Q: The target is a STAS/SEC14 domain-containing protein from Gammaproteobacteria.

Target sequence: MSYKIKLIEELWQVHVIYHGIVTLEQRIQAVEDIVLDYADKLAPLKILVNVCDLQMILTLGEQRSFGEFLANHPRLSNAKVAVVHEPDYNPNLFIDTCAFNNGYRLAEFNRIKAAELWLSEP

Starting minibinder: DEDEDDYLAAQRHFQLRMNKAYLKLVKLNKEDPKESNSEQIKEFRKVFKKVFDKFDESIDIDLKEEIFDFLEKRFKKILQ

Structure prediction before any mutation:
């Protein structure tokens, strides 16, 4: 199983955890699942993306395409996204950078609690 | 038929080196912020030139420059 999505009700946050190898199609599907299940219920979406166990295998072109997909997604325009990575390596760095440069509201953290606190801020 | 495996491995190594360099620069900026954004940008370019020089053949130059431009643009926004 390459990803799990969970609503953390006490925080009003959606947590997605990636494990191992995740294809571009699976990345896109995870986003569409979040939008389908939570975008109407949790406006605005507050999403924690945990990439600590992710093995990045996407090409740089695929990573750029996914970052643009995030930033241009109509249901994510008001979303707030925290990426949690290990202190010494962020496998999502190029995706995050492309999305951020295109206006996606994203920040990166090396501790889950720091990300949760930031997402809880208005 | 796995010339793609060699390309992907080189790309992952490049990403790892760019990743470490970027995280280090962001950390240093937090711990010892410089007064001038232009000084921070100069240091950024200096560090990343060294990474680029190590990957002359493995990654297409246009792709390397595109990735660098994305990271530099983001770094400039963080300095604001």
């Amino acid at each position: 199983m390459s990803y799990k999505i969970k609503l953390i009700e006490e925080l009003w946050q959606v947590h997605v955890i990636y494990h191992g190898i995740v294809t571009l199609e699976q990345r896109i599907q995870a986003v569409e699942d979040i939008v389908l299940d939570y975008a109407d219920k949790l406006a605005p979406l507050k999403i924690l993306v945990n990439v600590c166990d992710l093995q990045m295998i996407l090409t740089l072109g695929e990573q750029r395409s996914f970052g643009e997909f995030l930033a241009n997604h109509p249901r994510l325009s008001n979303a707030k996204v925290a990426v949690v990575h290990e202190p010494d390596y962020n496998p999502n760095l190029f995706i995050d950078t492309c999305a951020f440069n295109n206006g996606y509201r994203l920040a990166e953290f090396n501790r889950i609690k720091a990300a949760e606190l930031w997402l809880s801020e208005p | 038929d796995e010339d793609e495996d060699d390309y992907l491995a080189a790309q992952r190594h490049f990403q790892l080196r760019m990743n470490k360099a970027y995280l280090k620069l962001v950390k240093l900026n937090k711990e010892d912020p410089k007064e001038s954004n232009s000084e921070q940008i100069k240091e950024f370019r200096k560090v990343f030139k060294k990474v680029f020089d190590k990957f002359d053949e493995s990654i297409d130059i246009d792709l390397k420059e595109e990735i660098f431009d994305f990271l530099e643009k983001r770094f400039k926004k963080i300095l604001q």

A: Every structure and binding effect discussed here is computed, not measured.

Q: The first round makes the swap F70I in the binder's third helix. How does it fare?

A: It ranks higher and becomes the parent. F70 lies against target R64 and C98, whereas I70 meets F94 and T97, keeping the backbone hydrogen bond to target N101. Binder M18 loses touch with F94. The smaller, branched side chain probably fits this largely nonpolar helix surface better.

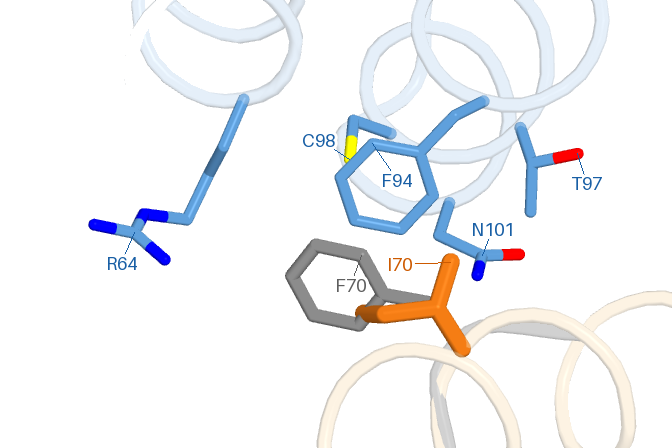
F70I, with the old side chain gray, the new one orange, and target R64, F94, T97, C98 and N101 blue. Each close-up shows one of several predicted models, with close polar atoms joined by dashes; a bond that most other predictions lack is treated as absent in the text.

Q: What does L16F do in the first helix?

A: The ranking is essentially unchanged, so the parent stays. Leucine and phenylalanine both rest against Y89 in a target loop, and the ring finds no additional partner.

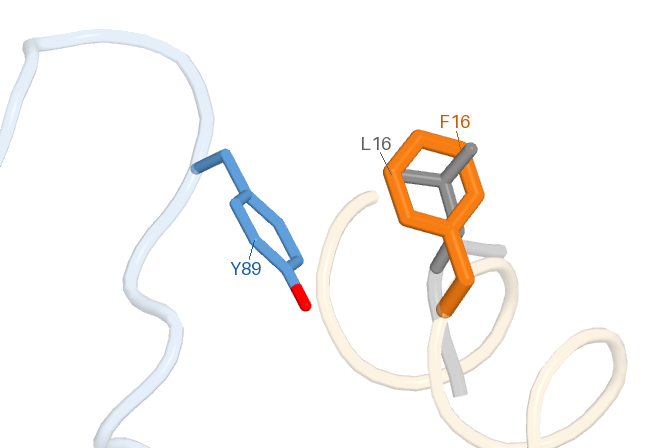
L16F beside target Y89.

Q: And I67A, F68Y and L71Y together, all in the third helix?

A: The modelled interface improves, making this the new parent. Y71 keeps leucine's contacts with target L93 and T97 and adds F94. A67 gives up isoleucine's contact with target L60 and only grazes F94, while position 68 has no lasting target contact either way. Binder F14 gains L60, and binder L23 gains L93. Shrinking one side chain may make room for a ring a helical turn away, but no single swap can take the credit.

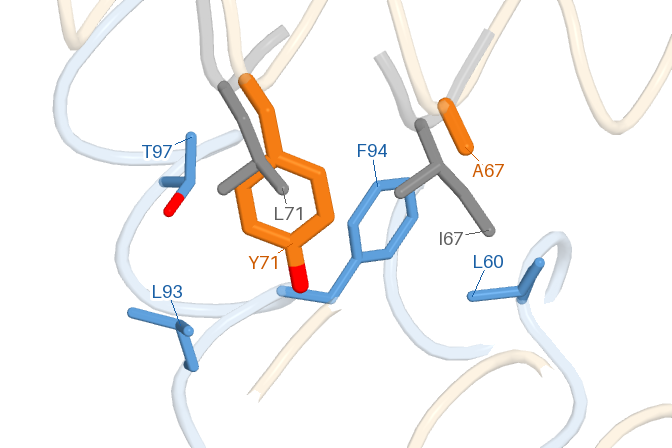
L71Y and I67A with target L60, L93, F94 and T97.

Q: What about Q11E and N19I in the first helix, with D62G in the third?

A: This ranks far lower, and the binder cannot be placed reliably. In the parent, Q11 touches target T59 and L60 and hydrogen-bonds to the L60 backbone. N19 sits against target Y89 and L93 and bonds to the N90 backbone, which an isoleucine side chain cannot do. D62 has no steady target contact, though glycine can weaken a helix. This round cannot separate these effects.

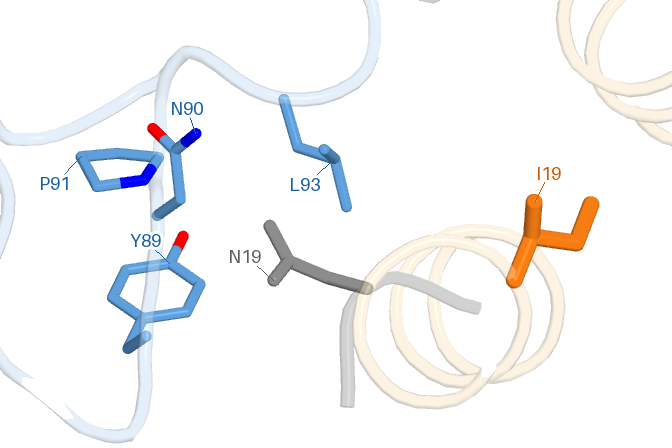
N19I, laid onto the parent's pose, near target Y89, N90, P91 and L93.

Q: How do Q15F, L63Y and E66I compare with the parent?

A: Predicted affinity is much lower, with no dependable binding position. The parent's Q15 and L63 both touch target L60, Q15 hydrogen-bonds to target Q63, and E66 forms a salt bridge with target R64. The swaps remove both polar partners and may crowd L60 with rings.

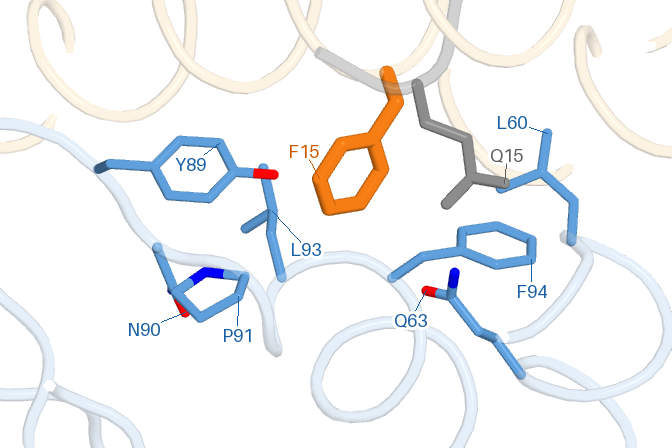
Q15F with target L60, Q63, Y89, L93 and F94 among the surrounding residues.

Q: What happens with N19Y alone?

A: The modelled interface deteriorates sharply, leaving the binder's placement uncertain. Asparagine fits beside target Y89 and L93 while bonding to the N90 backbone. Tyrosine can form hydrogen bonds too, but its hydroxyl sits at the far end of a ring, probably unable to reproduce that close fit.

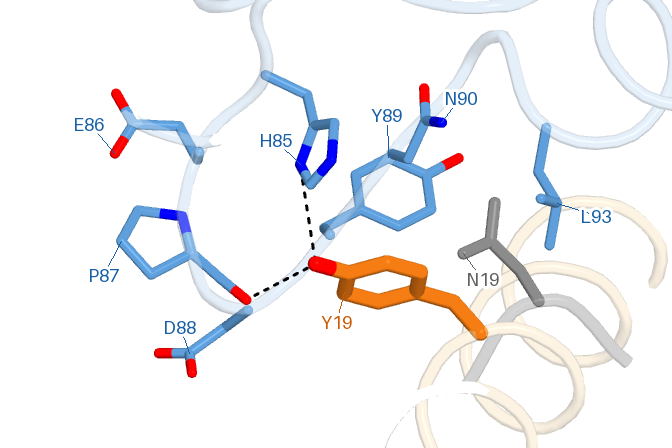
N19Y near target residues including D88, Y89, N90 and L93.

Q: Next come Q11L, E66W and K73H. What is the result?

A: The design ranks far below the parent and has no trustworthy pose. Leucine cannot make Q11's hydrogen bond to the target L60 backbone, tryptophan cannot make E66's salt bridge with target R64, and histidine shortens the side chain that meets target N101. Any of these could contribute.

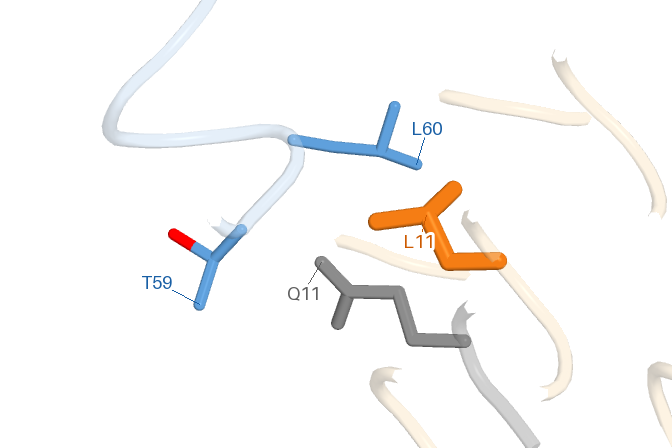
Q11L, laid onto the parent's pose, beside target T59 and L60.

Q: And Y22E, in the first helix?

A: Predicted affinity is far lower, and no clear pose emerges. The parent's Y22 ring lies against target L93. Glutamate offers less nonpolar surface and brings a charge that is costly to bury, which likely makes it a poor neighbor for leucine.

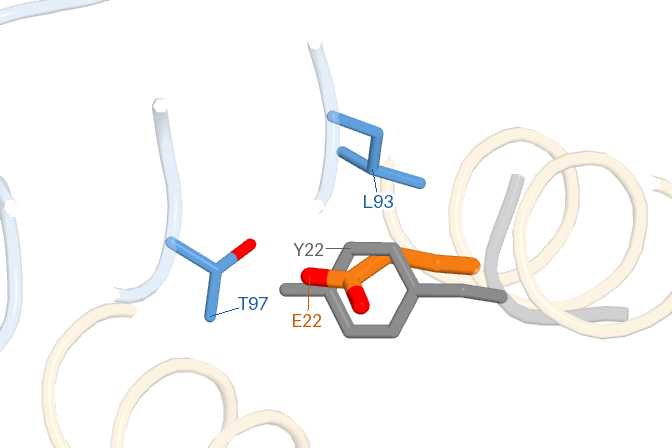
Y22E with target L93 and T97.

Q: How does the first helix take Q11D, R12K, Q15L and L23K?

A: The ranking falls steeply, and the binding position becomes uncertain. Aspartate may be too short for Q11's bond to the target L60 backbone, and leucine cannot replace Q15's bond to target Q63. Lysine adds charge where L23 meets target Y89 and L93. R12 only brushes target I57, so its swap seems the mildest, though none is isolated.

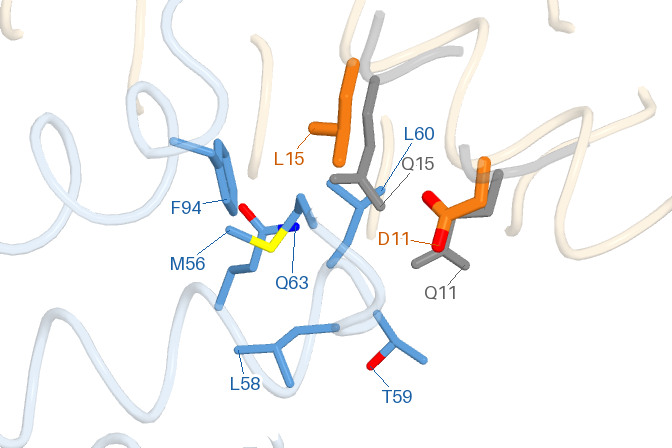
Q15L and Q11D near target residues including T59, L60, Q63 and F94.

Q: What comes of Q15E, E66W, A67P and Y71L?

A: They rank much lower, and the binder adopts a different pose. E15 still hydrogen-bonds to target Q63 but leaves L60. W66, P67 and L71 make no stable target contacts, so the salt bridge to R64 and tyrosine's hold on L93, F94 and T97 are gone. Proline may also distort the third helix.

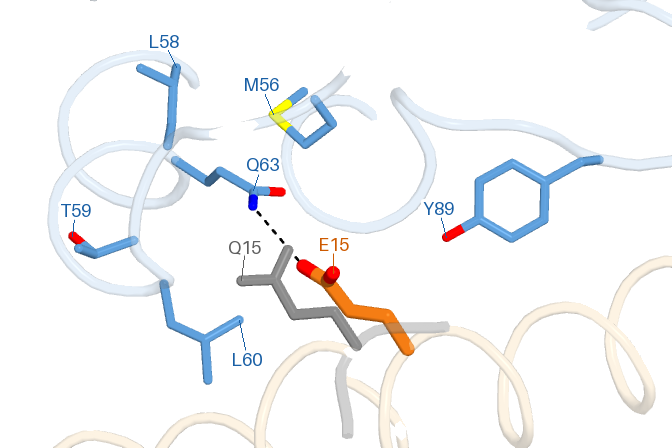
Q15E with target M56, L58, T59, L60, Q63 and Y89.

Q: What does N19I do by itself?

A: Predicted affinity is much lower, with no reliable placement. This swap alone is therefore enough to produce a failure like that of round four. Isoleucine is near asparagine in size and could plausibly touch target Y89 and L93, so the results with both isoleucine and tyrosine point to the amide's bond with the N90 backbone.

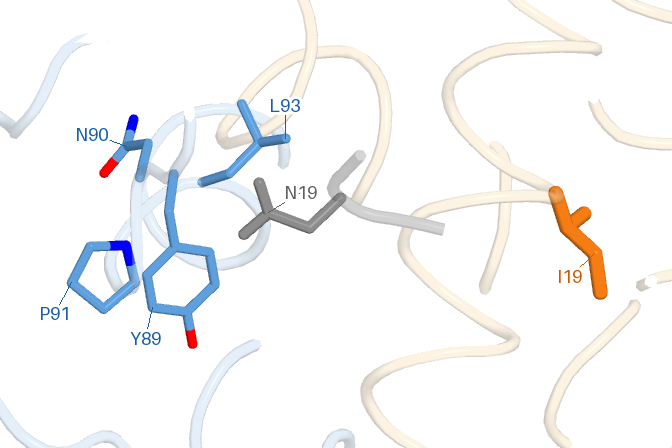
N19I on the parent's pose, with target Y89, N90, P91 and L93.

Q: One turn along that helix, what about L23F?

A: It ranks lower, and the parent stays. L23 spans target Y89 and L93, whereas F23 meets H85, D88, Y89 and N90 and loses L93. Trading a hydrophobic partner for more polar surroundings appears unfavorable, even though the ring reaches more residues.

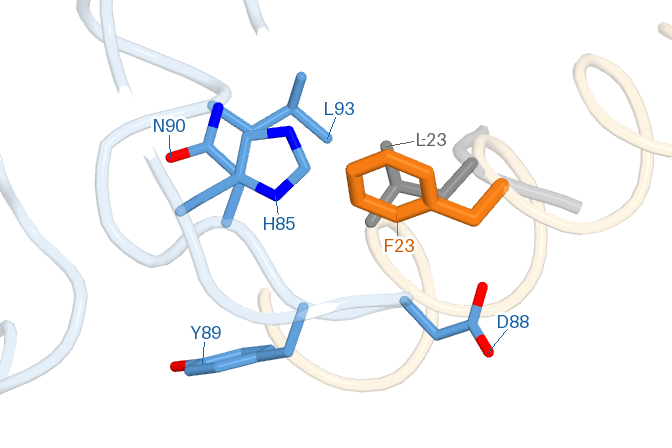
L23F with target H85, D88, Y89, N90 and L93.

Q: How do Q15H, L16Y and I70L fare together?

A: The modelled interface deteriorates greatly. H15 abandons target L60 and Q63, instead touching M56 and hydrogen-bonding to Y89. Y16 stays against Y89. L70 keeps target F94 and the backbone bond to N101, but loses the T97 and C98 contacts that I70 makes in this parent. Binder K20 gains a bond to the target D88 backbone, which evidently does not compensate. The losses at 15 and 70 are both plausible causes.

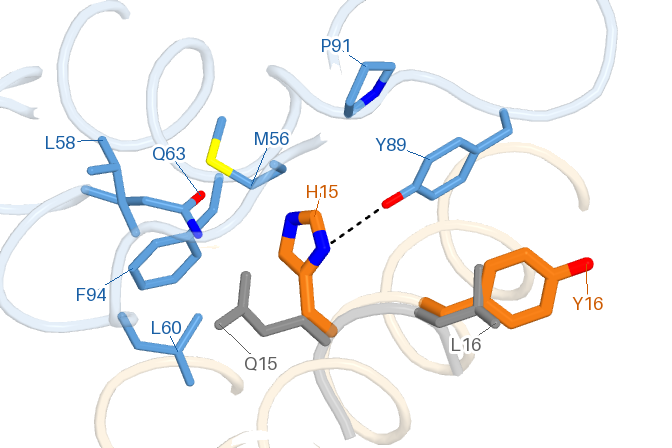
Q15H and L16Y near target residues including M56, L60, Q63 and Y89.

Q: What does reversing a charge with E66R do?

A: Predicted affinity is about the same, and the parent is kept. Arginine still lies against target R64, but like charges replace the salt bridge. That bridge seems to contribute little, perhaps because water screens it, so its loss is an unlikely sole cause of the earlier drops.

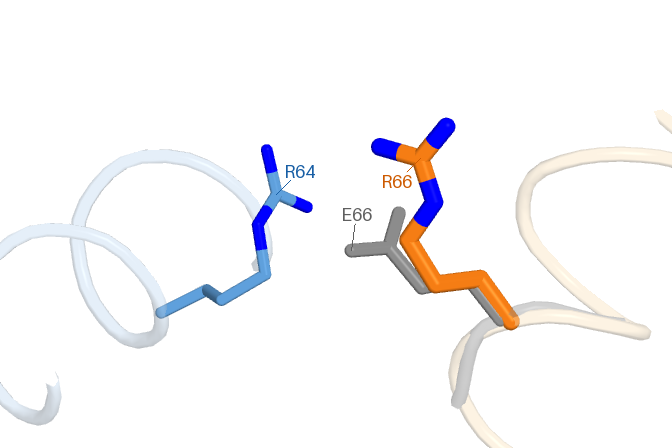
E66R beside target R64.

Q: And Y71I in the third helix?

A: The ranking drops far below the parent's, and the pose shifts. I71 keeps none of tyrosine's contacts with target L93, F94 and T97. Binder L23 loses L93 and I70 loses target C98, although N19 gains contact with target N90. Leucine reaches the target from position 71 in the starting design, so the ring's length may matter especially once position 67 is small.

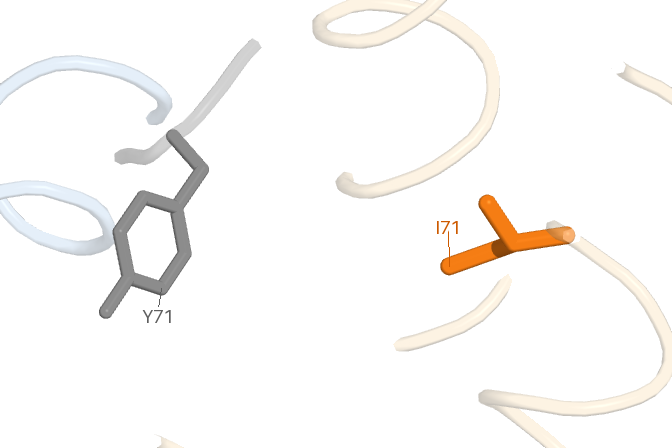
Y71I, with the old binder laid onto the new pose and no target residue close enough to draw.

Q: What about Q11E, L16K, I41E and K77H, spread over all three helices?

A: Predicted affinity is higher, and all four swaps enter the parent. E11 preserves the contacts with target T59 and L60, including the backbone bond. K16 still touches target Y89, and position 41 stays without a steady target contact. H77 keeps target F100 but loses lysine's bond to the N101 backbone, which binder K73 now makes. Such similar contacts do not explain the gain or single out a swap.

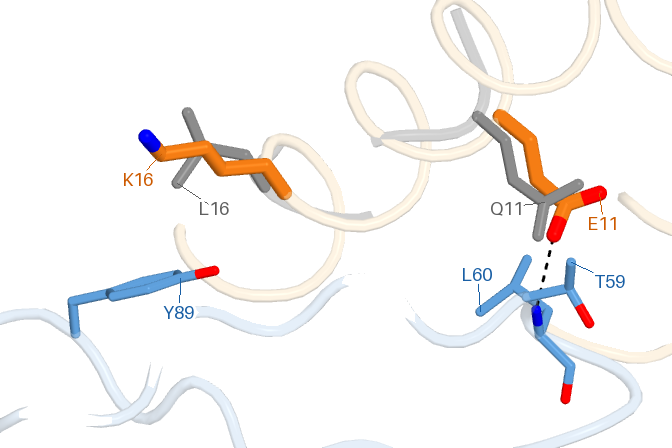
Q11E and L16K with target T59, L60 and Y89.

Q: What happens with Y22F?

A: The modelled interface improves, and the swap is carried forward. The ring still meets target L93. Elsewhere, binder M18 gains target L60, while R74 loses its hydrogen bond to target T97. Together with the glutamate result, this suggests that position 22 prefers a nonpolar surface and has no use for the hydroxyl.

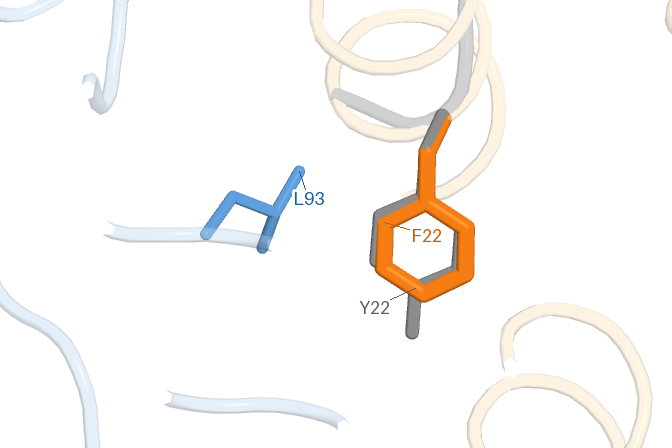
Y22F beside target L93.

Q: How about R12A, V26K, E66D and K73E?

A: This set ranks lower and is not kept. K26 gains a salt bridge with target E108, and D66 retains the one with R64 but fits less closely against it. A12 loses a faint contact with target I57, E73 touches target N101 without bonding to its backbone, and binder M18 loses target L60. These losses may together outweigh the new charge pair.

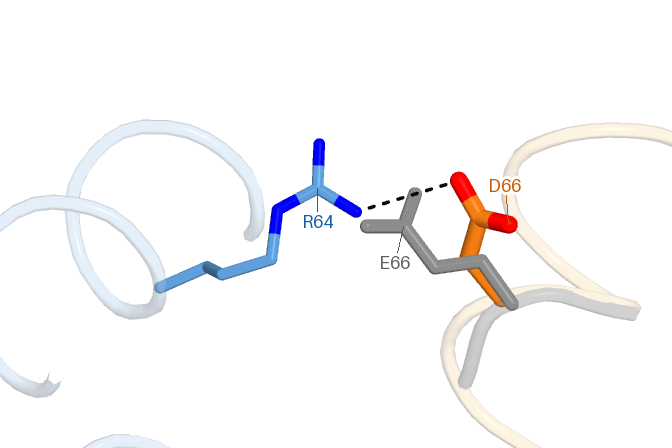
E66D beside target R64.

Q: And N19I on the current parent?

A: It ranks far lower, again without a credible pose. The parent's N19 still lies against target Y89 and L93 and bonds to the N90 backbone. The intervening gains apparently cannot replace that anchor.

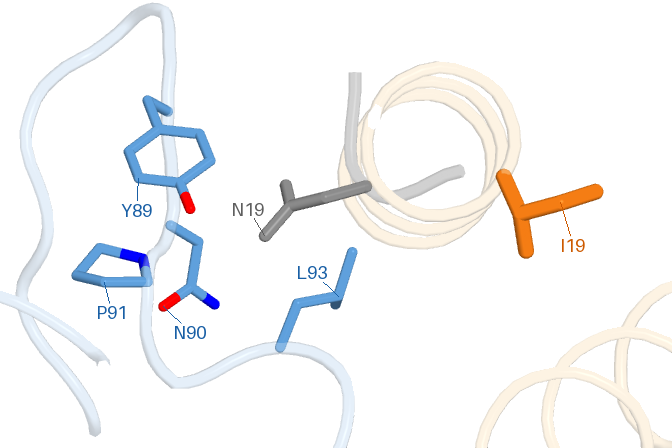
N19I superposed on the parent's pose, near target Y89, N90, P91 and L93.

Q: Which design is best overall?

A: The parent made by Y22F, which ranks far above the start and has a confidently predicted interface. It carries Q11E, L16K, Y22F, I41E, I67A, F68Y, F70I, L71Y and K77H.

Final sequence: DEDEDDYLAAERHFQKRMNKAFLKLVKLNKEDPKESNSEQEKEFRKVFKKVFDKFDESIDIDLKEEAYDIYEKRFKHILQ

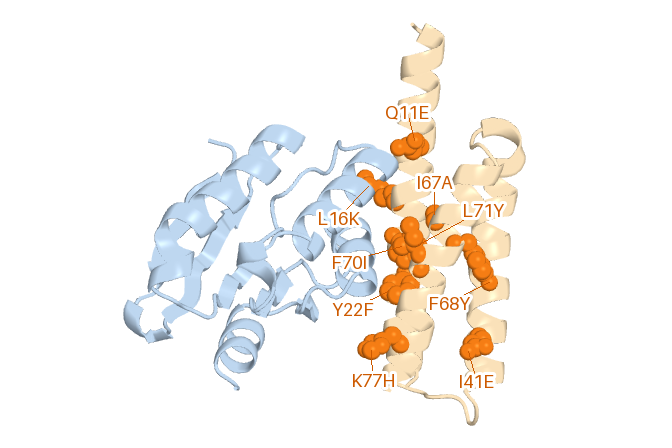
The final complex, with the target pale blue, the binder pale orange, and side chains that differ from the start as orange spheres.

Q: What does this target want from a binder?

A: The predictions favor nonpolar cover for target L93, F94, T97 and C98, supplied by the binder's first and third helices. That means phenylalanine at 22, leucine at 23, isoleucine at 70 and tyrosine at 71, the last alongside a small residue at 67. Binder F14, Q15, M18 and L63 surround target L60, while R74 and H77 meet target F100.

They also favor hydrogen bonds to the target's backbone, most clearly from asparagine at 19 to N90. Glutamate or glutamine at 11 reaches L60, and lysine at 73 reaches N101, though neither is tested in isolation. Positions 16 and 66 are more tolerant, and salt bridges appear secondary.

The swaps to avoid are isoleucine or tyrosine at 19, glutamate at 22, phenylalanine at 23 and isoleucine at 71. Keeping Q15 is also prudent, since every variant that replaces it ranks far lower, although always with other swaps present.